Engineer: The target is a putative response regulator from Methanocella, or possibly one domain of it: MRRDTIGIVEDEPEVADLYKTVFTACGMSISFVAADGLEAIESFKASDPKPFIIIMDHRMPVMMGVDAMKEMLKLNSGTKYVIVSADSSIRDEAIGAGASMFLEKPIQLKQLRSCVDTLLRQ

The starting binder is a nanobody, numbered sequentially along its chain: QVQLVESGGGLVQTGDSLRLSCAASGRTSDLLIMGWFRQAPGKERELVAAILISYGKTYYADFAKGRFTISRDNAKNMLYLRMSSLKPEDTAVYYCAASLKFGSISDTDLYDYWGQGTQVTVSS

A model of the two together, with the target as the first chain:
């Protein structure tokens, strides 16, 4: 599994572009960008190699992030998930369902870099 | 804490050019985005241009494309807006703004820090 690959699941195109720009500048390869949970699952199925990290909003149209994560974990158990939400009350549910990290929105650049560094060391 | 101070505003005529400056001081190493907003009387603050600080990517409102250029001097912590072909409708208070956060670049709520503004007046 390549450890420099990341998937982005974000329904706001401008925010997805910010993530893509920052991650690319840090040397990460973008596996896919998806706008909702179903698109994320389809992109995940089609990806080879599977992304090492997926950063994913919880509240999205069509399917919530934790539910999409559960489906992708059934397909491959090696990917690390960072669930992002403005609602910190879902942290324990996200971690219990298999998320590696939970970040409360709004995310700062420093927090995101620290999160990725932690996952890369594992 | 980041402090932002704008300068370079003034009264100019239609067709003139003007360069705005913004000095950033304090803990600037964690900034993700800096930008320029403007507010005309009776209107809401609107994005003019923004730049991703360490990454150099720029964003422009439609009215600014081709006429305005955002740039940064990282060594001096200075943000610039070069405005050319100025029109009366560009008359506004121009604000420097900065954010630590990911979010919608045109959303004023994204920006944690704001300057006090500098007036630009473009006469006919």
């Amino acid at each position: 599994m390549r450890r420099d690959t990341i998937g982005i699941v974000e329904d706001e195109p401008e925010v997805a572009d910010l993530y893509k720009t920052v991650f690319t500048a840090c040397g990460m390869s973008i596996s896919f960008v998806a706008a909702d949970g179903l698109e994320a699952i389809e992109s995940f199925k089609a990806s080879d190699p599977k992304p090492f990290i997926i950063i994913m909003d919880h509240r999205m149209p069509v399917m919530m992030g934790v539910d999409a994560m559960k489906e992708m974990l059934k397909l491959n158990s090696g990917t690390k998930y960072v669930i992002v939400s403005a609602d910190s009350s879902i942290r324990d549910e996200a971690i219990g369902a298999g998320a590696s990290m939970f970040l409360e929105k709004p995310i700062q650049l420093k927090q995101l870099r620290s999160c990725v560094d932690t996952l890369l060391r594992q | 804490q980041v402090q932002l101070v704008e300068s370079g505003g003034g009264l100019v005529q239609t067709g003139d050019s003007l360069r705005l400056s913004c000095a950033a001081s304090g803990r600037t190493s964690d900034l993700l985005i800096m930008g320029w907003f403007r507010q005309a009387p009776g209107k809401e603050r609107e994005l003019v241009a923004a730049i991703l600080i360490s990454y150099g990517k720029t964003y422009y409102a439609d009215f600014a494309k081709g006429r305005f250029t955002i740039s940064r001097d990282n060594a001096k912590n200075m943000l610039y807006l070069r405005m050319s072909s100025l029109k009366p409708e560009d008359t506004a208070v121009y604000y420097c703004a900065a954010s630590l956060k990911f979010g919608s670049i045109s959303d004023t709520d994204l920006y944690d820090y704001w300057g006090q503004g500098t007036q630009v007046t473009v006469s006919s």

What is the site like?

Analyst: It is mostly helical, with a hydrophobic patch around target Leu18, Val22 and Leu109, bordered by acidic Glu14 and Asp17. Every structure and shift in binding discussed here is computed, not measured.

Engineer: Does Leu32Tyr with Ser54Asn and Leu100Gln enhance affinity over the start?

Analyst: No, predicted affinity is greatly diminished. Leu32 in CDR1 rests on target Leu109, and Leu100 in CDR3 on target Gln108, while Ser54 in CDR2 has no stable partner. The variant cannot be placed reliably, so the cause is unclear. The start remains the working design.

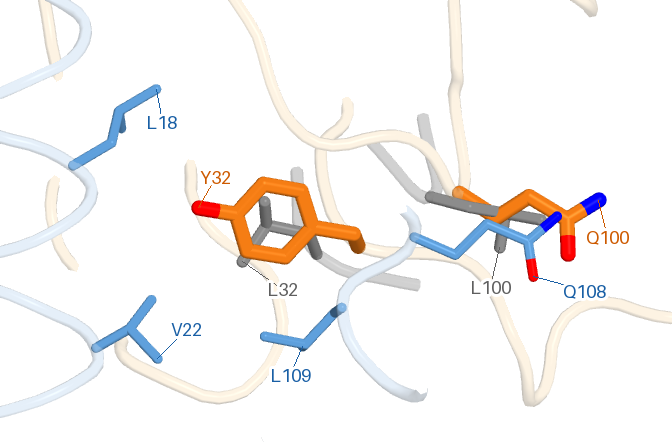
Leu100Gln and Leu32Tyr near target Gln108 and Leu109, with old side chains gray, new ones orange and target residues blue. Only one of the repeated predictions is pictured each time, with dashes for its possible hydrogen bonds; the description keeps to bonds found in a majority of the models.

Engineer: True or false: Asp30Ser, Tyr55Trp and Ser104Asn would boost affinity.

Analyst: False; predicted affinity drops sharply, and no dependable pose emerges. Tyr55 in CDR2 lies against target Val22 and Ala25, Ser104 in CDR3 hydrogen-bonds to target Glu14, and Asp30 in CDR1 is peripheral. Bulkier tryptophan may fit poorly.

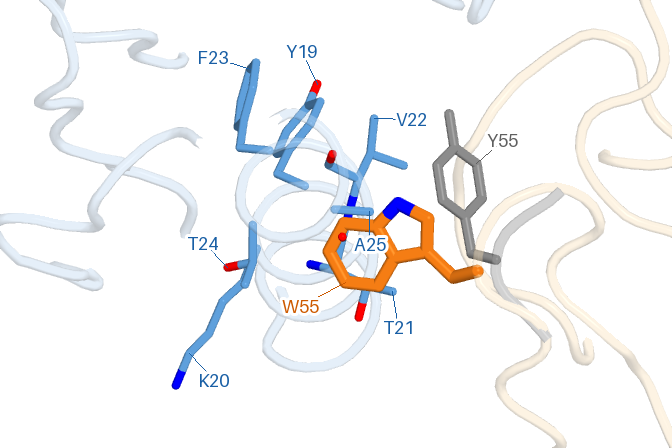
Tyr55Trp overlaid on the earlier pose, beside target Val22 and Ala25.

Engineer: Does the binder attach better after Arg27Glu and Gly103Leu?

Analyst: No, it is predicted to attach far less well, with no settled placement. Arg27 in CDR1 sits near target Lys110, so reversing its charge looks attractive. But Gly103 in CDR3 skims target Val15 and Leu18, where leucine might crowd the loop.

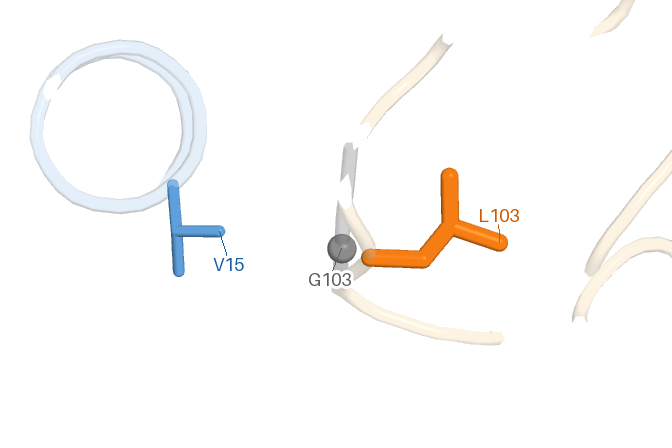
Gly103Leu beside target Val15.

Engineer: Will the target be bound less tightly after Tyr55Val, Tyr59Pro and Ile105Val?

Analyst: Yes, much less tightly in the prediction, and the pose becomes uncertain. Tyr59 in CDR2 hydrogen-bonds to target Asp17, which proline's side chain cannot do. The valines may also cover less than Tyr55 does at target Val22, and CDR3's Ile105 at target Leu18.

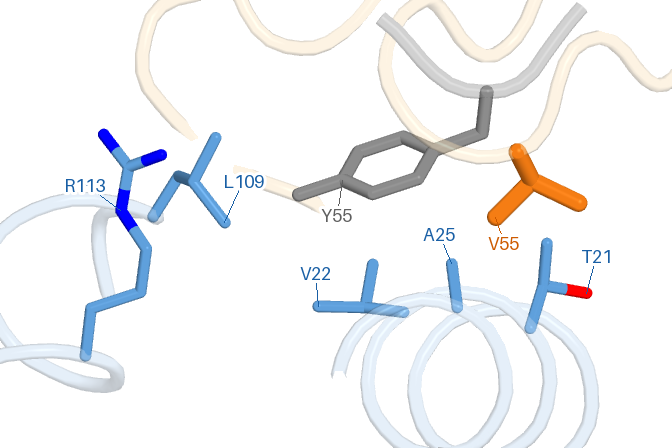
Tyr55Val overlaid on the earlier pose, near target Val22 and Ala25.

Engineer: Does the variant with Ser54Glu and Lys101His show enhanced affinity?

Analyst: Yes, predicted affinity is enhanced. Where serine had no partner, Glu54 forms a salt bridge with target Arg113. In CDR3, His101 keeps lysine's contact with target Pro106 and adds target Ile107 and Gln108. Either gain could matter, and both changes enter the working design.

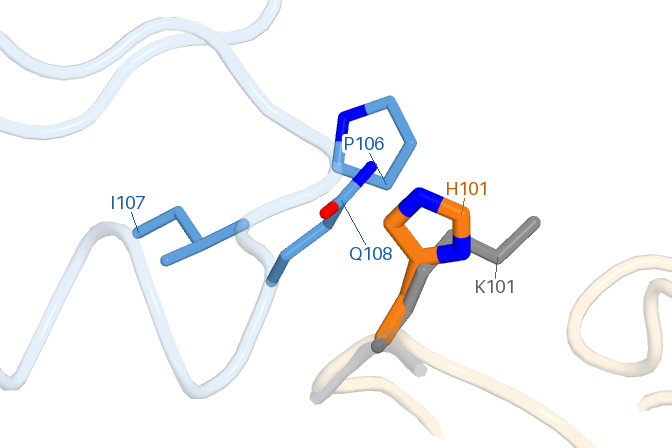
Lys101His beside target Pro106, Ile107 and Gln108.

Engineer: True or false: adding Tyr55Phe and Ser104Arg would boost affinity.

Analyst: True, computed affinity goes up. Phe55 gives up tyrosine's hydrogen bond to target Arg113 but lies against nonpolar target Val22, Ala25 and Leu109. Arg104 trades serine's bond to target Glu14 for a salt bridge with target Glu12, suggesting that a long, positive side chain suits this acidic edge. Both are kept.

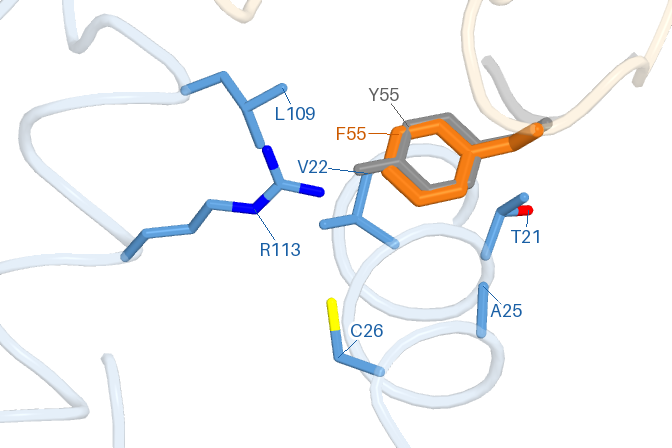
Tyr55Phe among target Val22, Ala25, Leu109 and Arg113.

Engineer: Can you say whether Phe102Ile, Gly103Met and Arg104Tyr make the binder attach better?

Analyst: It is predicted to attach far less well. Phe102 in CDR3 nestles among target Leu18, Tyr19, Val22, Ile107, Gln108, Leu109 and Leu112. Isoleucine keeps the backbone hydrogen bond to target Ile107 but loses much of that packing, probably underfilling the pocket. Tyr104 also forfeits the salt bridge, while Met103 only grazes the surface.

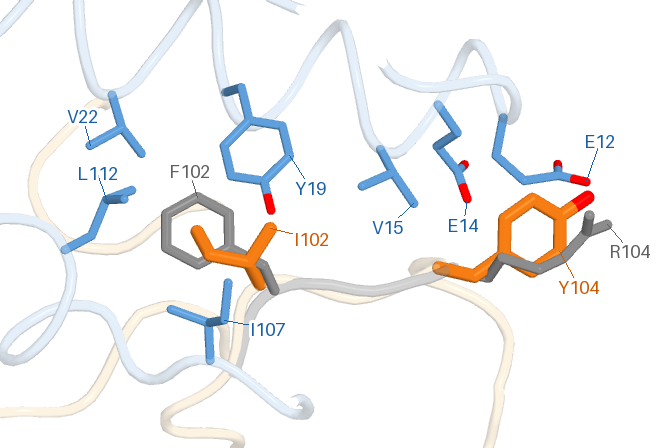
Phe102Ile and Arg104Tyr with target Glu12, Glu14, Tyr19 and Ile107.

Engineer: Will the target be held less tightly after Lys57Arg, Ser99Met and Thr108Pro?

Analyst: No, more tightly, as modelled, so all three carry forward. Arg57 in CDR2 retains lysine's salt bridge with target Asp17, and CDR3 positions 99 and 108 have no lasting target contact before or after. Elsewhere, binder Ile33 gains target Leu18 and binder Ser106 bonds to target Glu14, although binder Asp30 loses a bridge to target Lys110. The loops may settle differently, but the changed residues' contacts don't explain the gain.

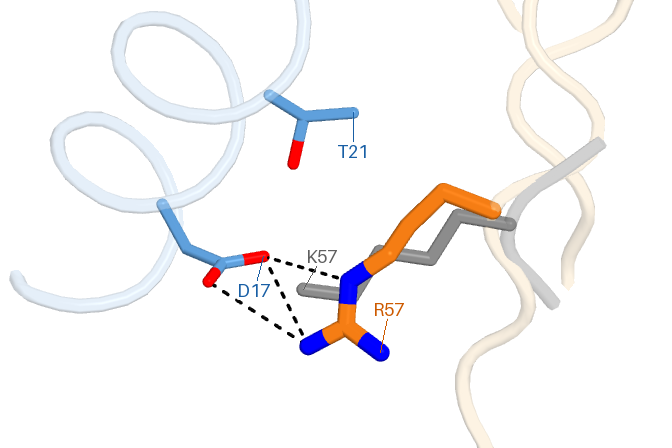
Lys57Arg beside target Asp17 and Thr21.

Engineer: Do Leu100Glu, Ile105Pro and Leu110Asn enhance affinity over the working design?

Analyst: Yes, modelled affinity is enhanced, and these CDR3 changes all stay. Pro105 loses isoleucine's backbone hydrogen bond to target Glu14 but presses against that residue and target Leu18. Binder Arg104 gains a bridge to the same glutamate, perhaps because proline stiffens the loop. Position 100 still only brushes target Gln108, and position 110 remains without a steady partner.

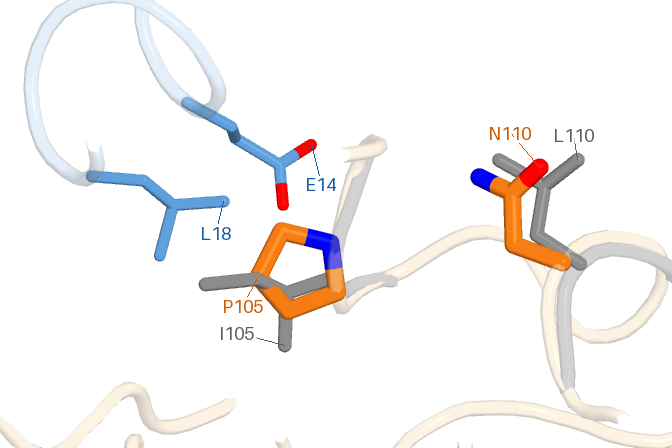
Ile105Pro and Leu110Asn with target Glu14 and Leu18.

Engineer: True or false: Leu52Ala, Phe55Trp and Arg104Leu would raise affinity.

Analyst: False; predicted affinity falls steeply, leaving no trustworthy pose. Leu52 in CDR2 covers target Leu18 and Thr21, which alanine may not reach. Leu104 cannot form arginine's salt bridges, and Trp55 may again be too large.

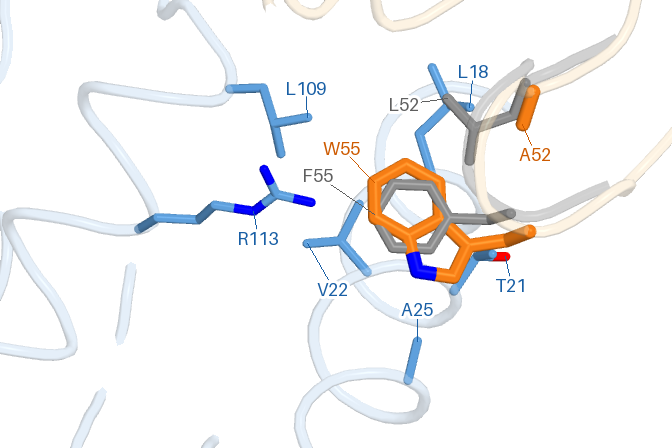
Phe55Trp and Leu52Ala near target Leu18, Thr21 and Val22.

Engineer: Does the binder attach better with Glu54Asp, Phe55Leu and Arg104Tyr?

Analyst: No, it is expected to attach far less well. Its placement is unresolved, so I can only infer why. Asp54 shortens the reach toward target Arg113, Leu55 removes the ring beside target Val22, and Tyr104 offers no charge to target Glu12 and Glu14.

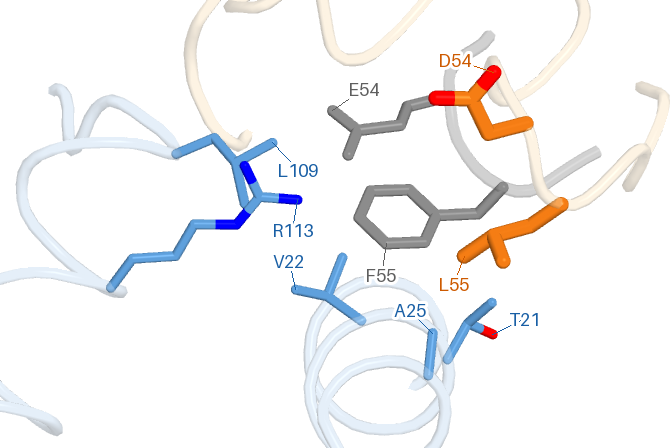
Phe55Leu and Glu54Asp near target Val22, Leu109 and Arg113.

Engineer: Will the target be bound less tightly after Glu54Asp, Arg57Asn and Ser106Tyr?

Analyst: Yes, far less tightly by prediction. Asp54 loses the bridge to target Arg113 despite keeping its charge, which suggests length matters. Neutral Asn57 still touches target Thr21 but loses target Asp17, as does binder Tyr59. In CDR3, Tyr106 leans on target Glu14 without serine's hydrogen bonds.

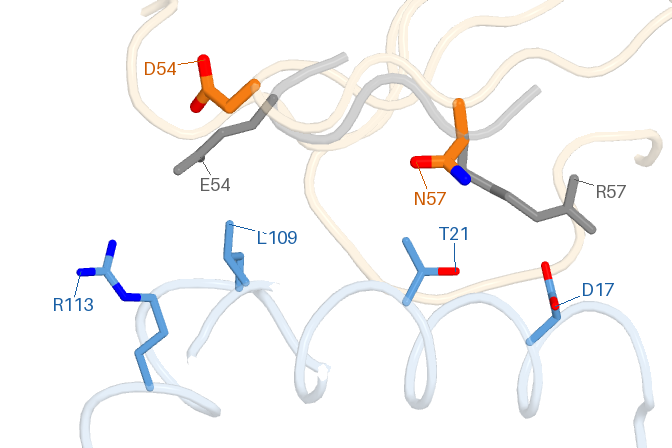
Arg57Asn and Glu54Asp with target Asp17, Thr21 and Arg113.

Engineer: Does the Glu54Ser, Phe55Tyr and Pro105Leu variant show enhanced affinity?

Analyst: No, computed affinity is diminished. Tyr55 regains its hydrogen bond to target Arg113, and Leu105 makes a backbone bond to target Glu14. These apparently do not offset the loss of Glu54's salt bridge and of the side-chain bonds from binder Arg104 and Ser106 to target Glu14.

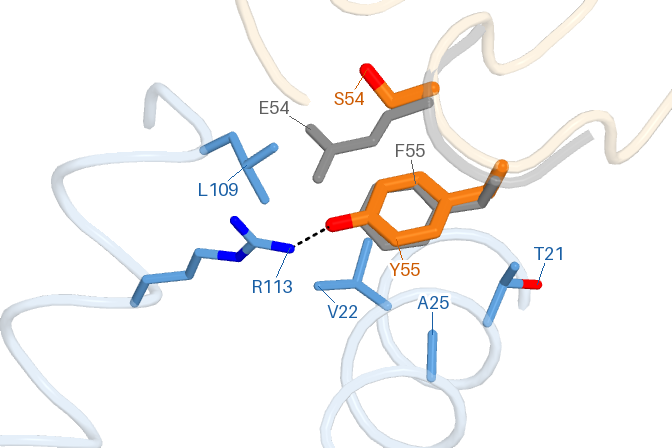
Phe55Tyr and Glu54Ser near target Val22, Leu109 and Arg113.

Engineer: True or false: Tyr59Trp, Glu100Trp and Ser106Asp would boost affinity.

Analyst: False; modelled affinity goes down a long way. Trp100 gains packing against target Pro106 and Gln108, but Trp59 loses the hydrogen bond to target Asp17. Asp106 puts a negative charge beside target Glu14, and repulsion may explain why binder Pro105 loses its packing and Arg104 its bridge to target Glu12.

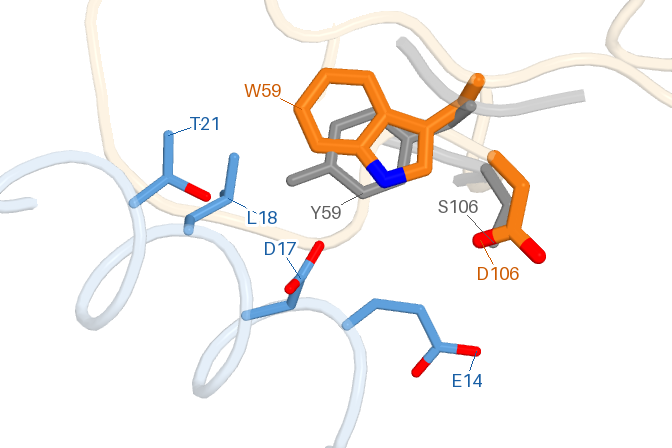
Tyr59Trp and Ser106Asp with target Glu14, Asp17 and Leu18.

Engineer: Would Ile33Leu, Arg104Tyr and Ser106Asn make the binder attach better?

Analyst: No, it is predicted to attach much less well. Leu33 in CDR1 scarcely reaches target Leu18, where isoleucine packs. Tyr104 touches target Glu14 but loses both salt bridges, and Asn106 loses serine's hydrogen bonds. This round, too, suggests that the acidic edge needs well-matched polar partners.

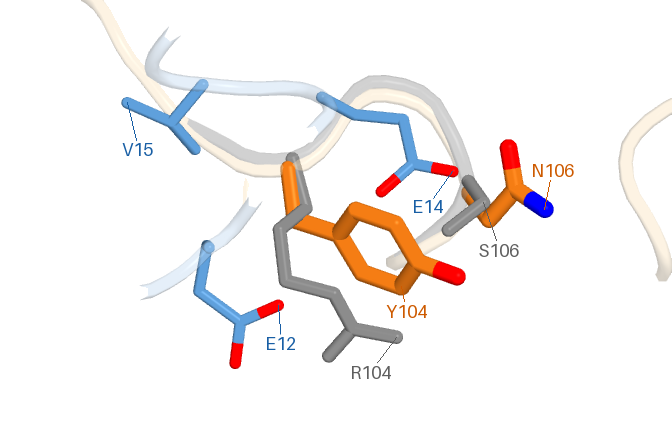
Arg104Tyr and Ser106Asn beside target Glu12, Glu14 and Val15.

Engineer: Which design comes out best overall?

Analyst: The working design from round nine, which is predicted to bind far better than the start. It carries Ser54Glu, Tyr55Phe, Lys57Arg, Ser99Met, Leu100Glu, Lys101His, Ser104Arg, Ile105Pro, Thr108Pro and Leu110Asn.

Its sequence is: QVQLVESGGGLVQTGDSLRLSCAASGRTSDLLIMGWFRQAPGKERELVAAILIEFGRTYYADFAKGRFTISRDNAKNMLYLRMSSLKPEDTAVYYCAAMEHFGRPSDPDNYDYWGQGTQVTVSS

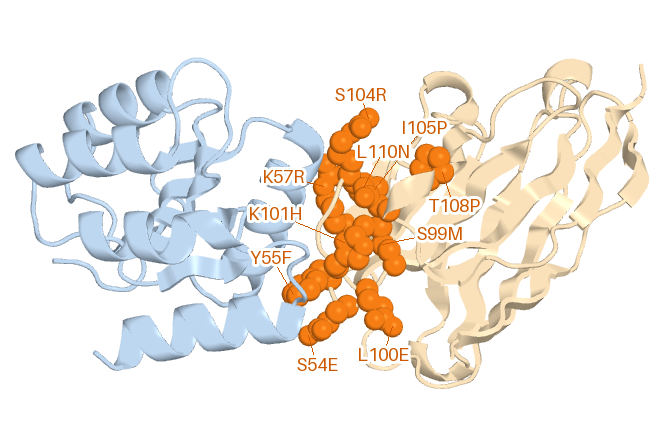
The final complex, with the target pale blue, the binder pale orange and side chains that differ from the start as orange spheres.

Engineer: So what does this target want from a binder?

Analyst: The predictions favor a hydrophobic center flanked by complementary charges, though the changes come in groups, so individual preferences are inferred. At the center, binder Phe102 fills the pocket and Phe55 covers target Val22, Ala25 and Leu109. Binder Ile33, Leu52 and Pro105 gather around target Leu18, with Leu32 on target Leu109 and His101 on target Pro106.

At the rim, they favor binder Glu54 for target Arg113, Arg57 and Tyr59 for target Asp17, Arg104 for target Glu12 and Glu14, and a small hydrogen-bonding Ser106 for target Glu14. They argue against shrinking binder positions 52, 54 or 102, enlarging Gly103, putting tryptophan or an aliphatic residue at 55, replacing Tyr59, removing the positive charge at 57 or 104, or placing an acid beside target Glu14.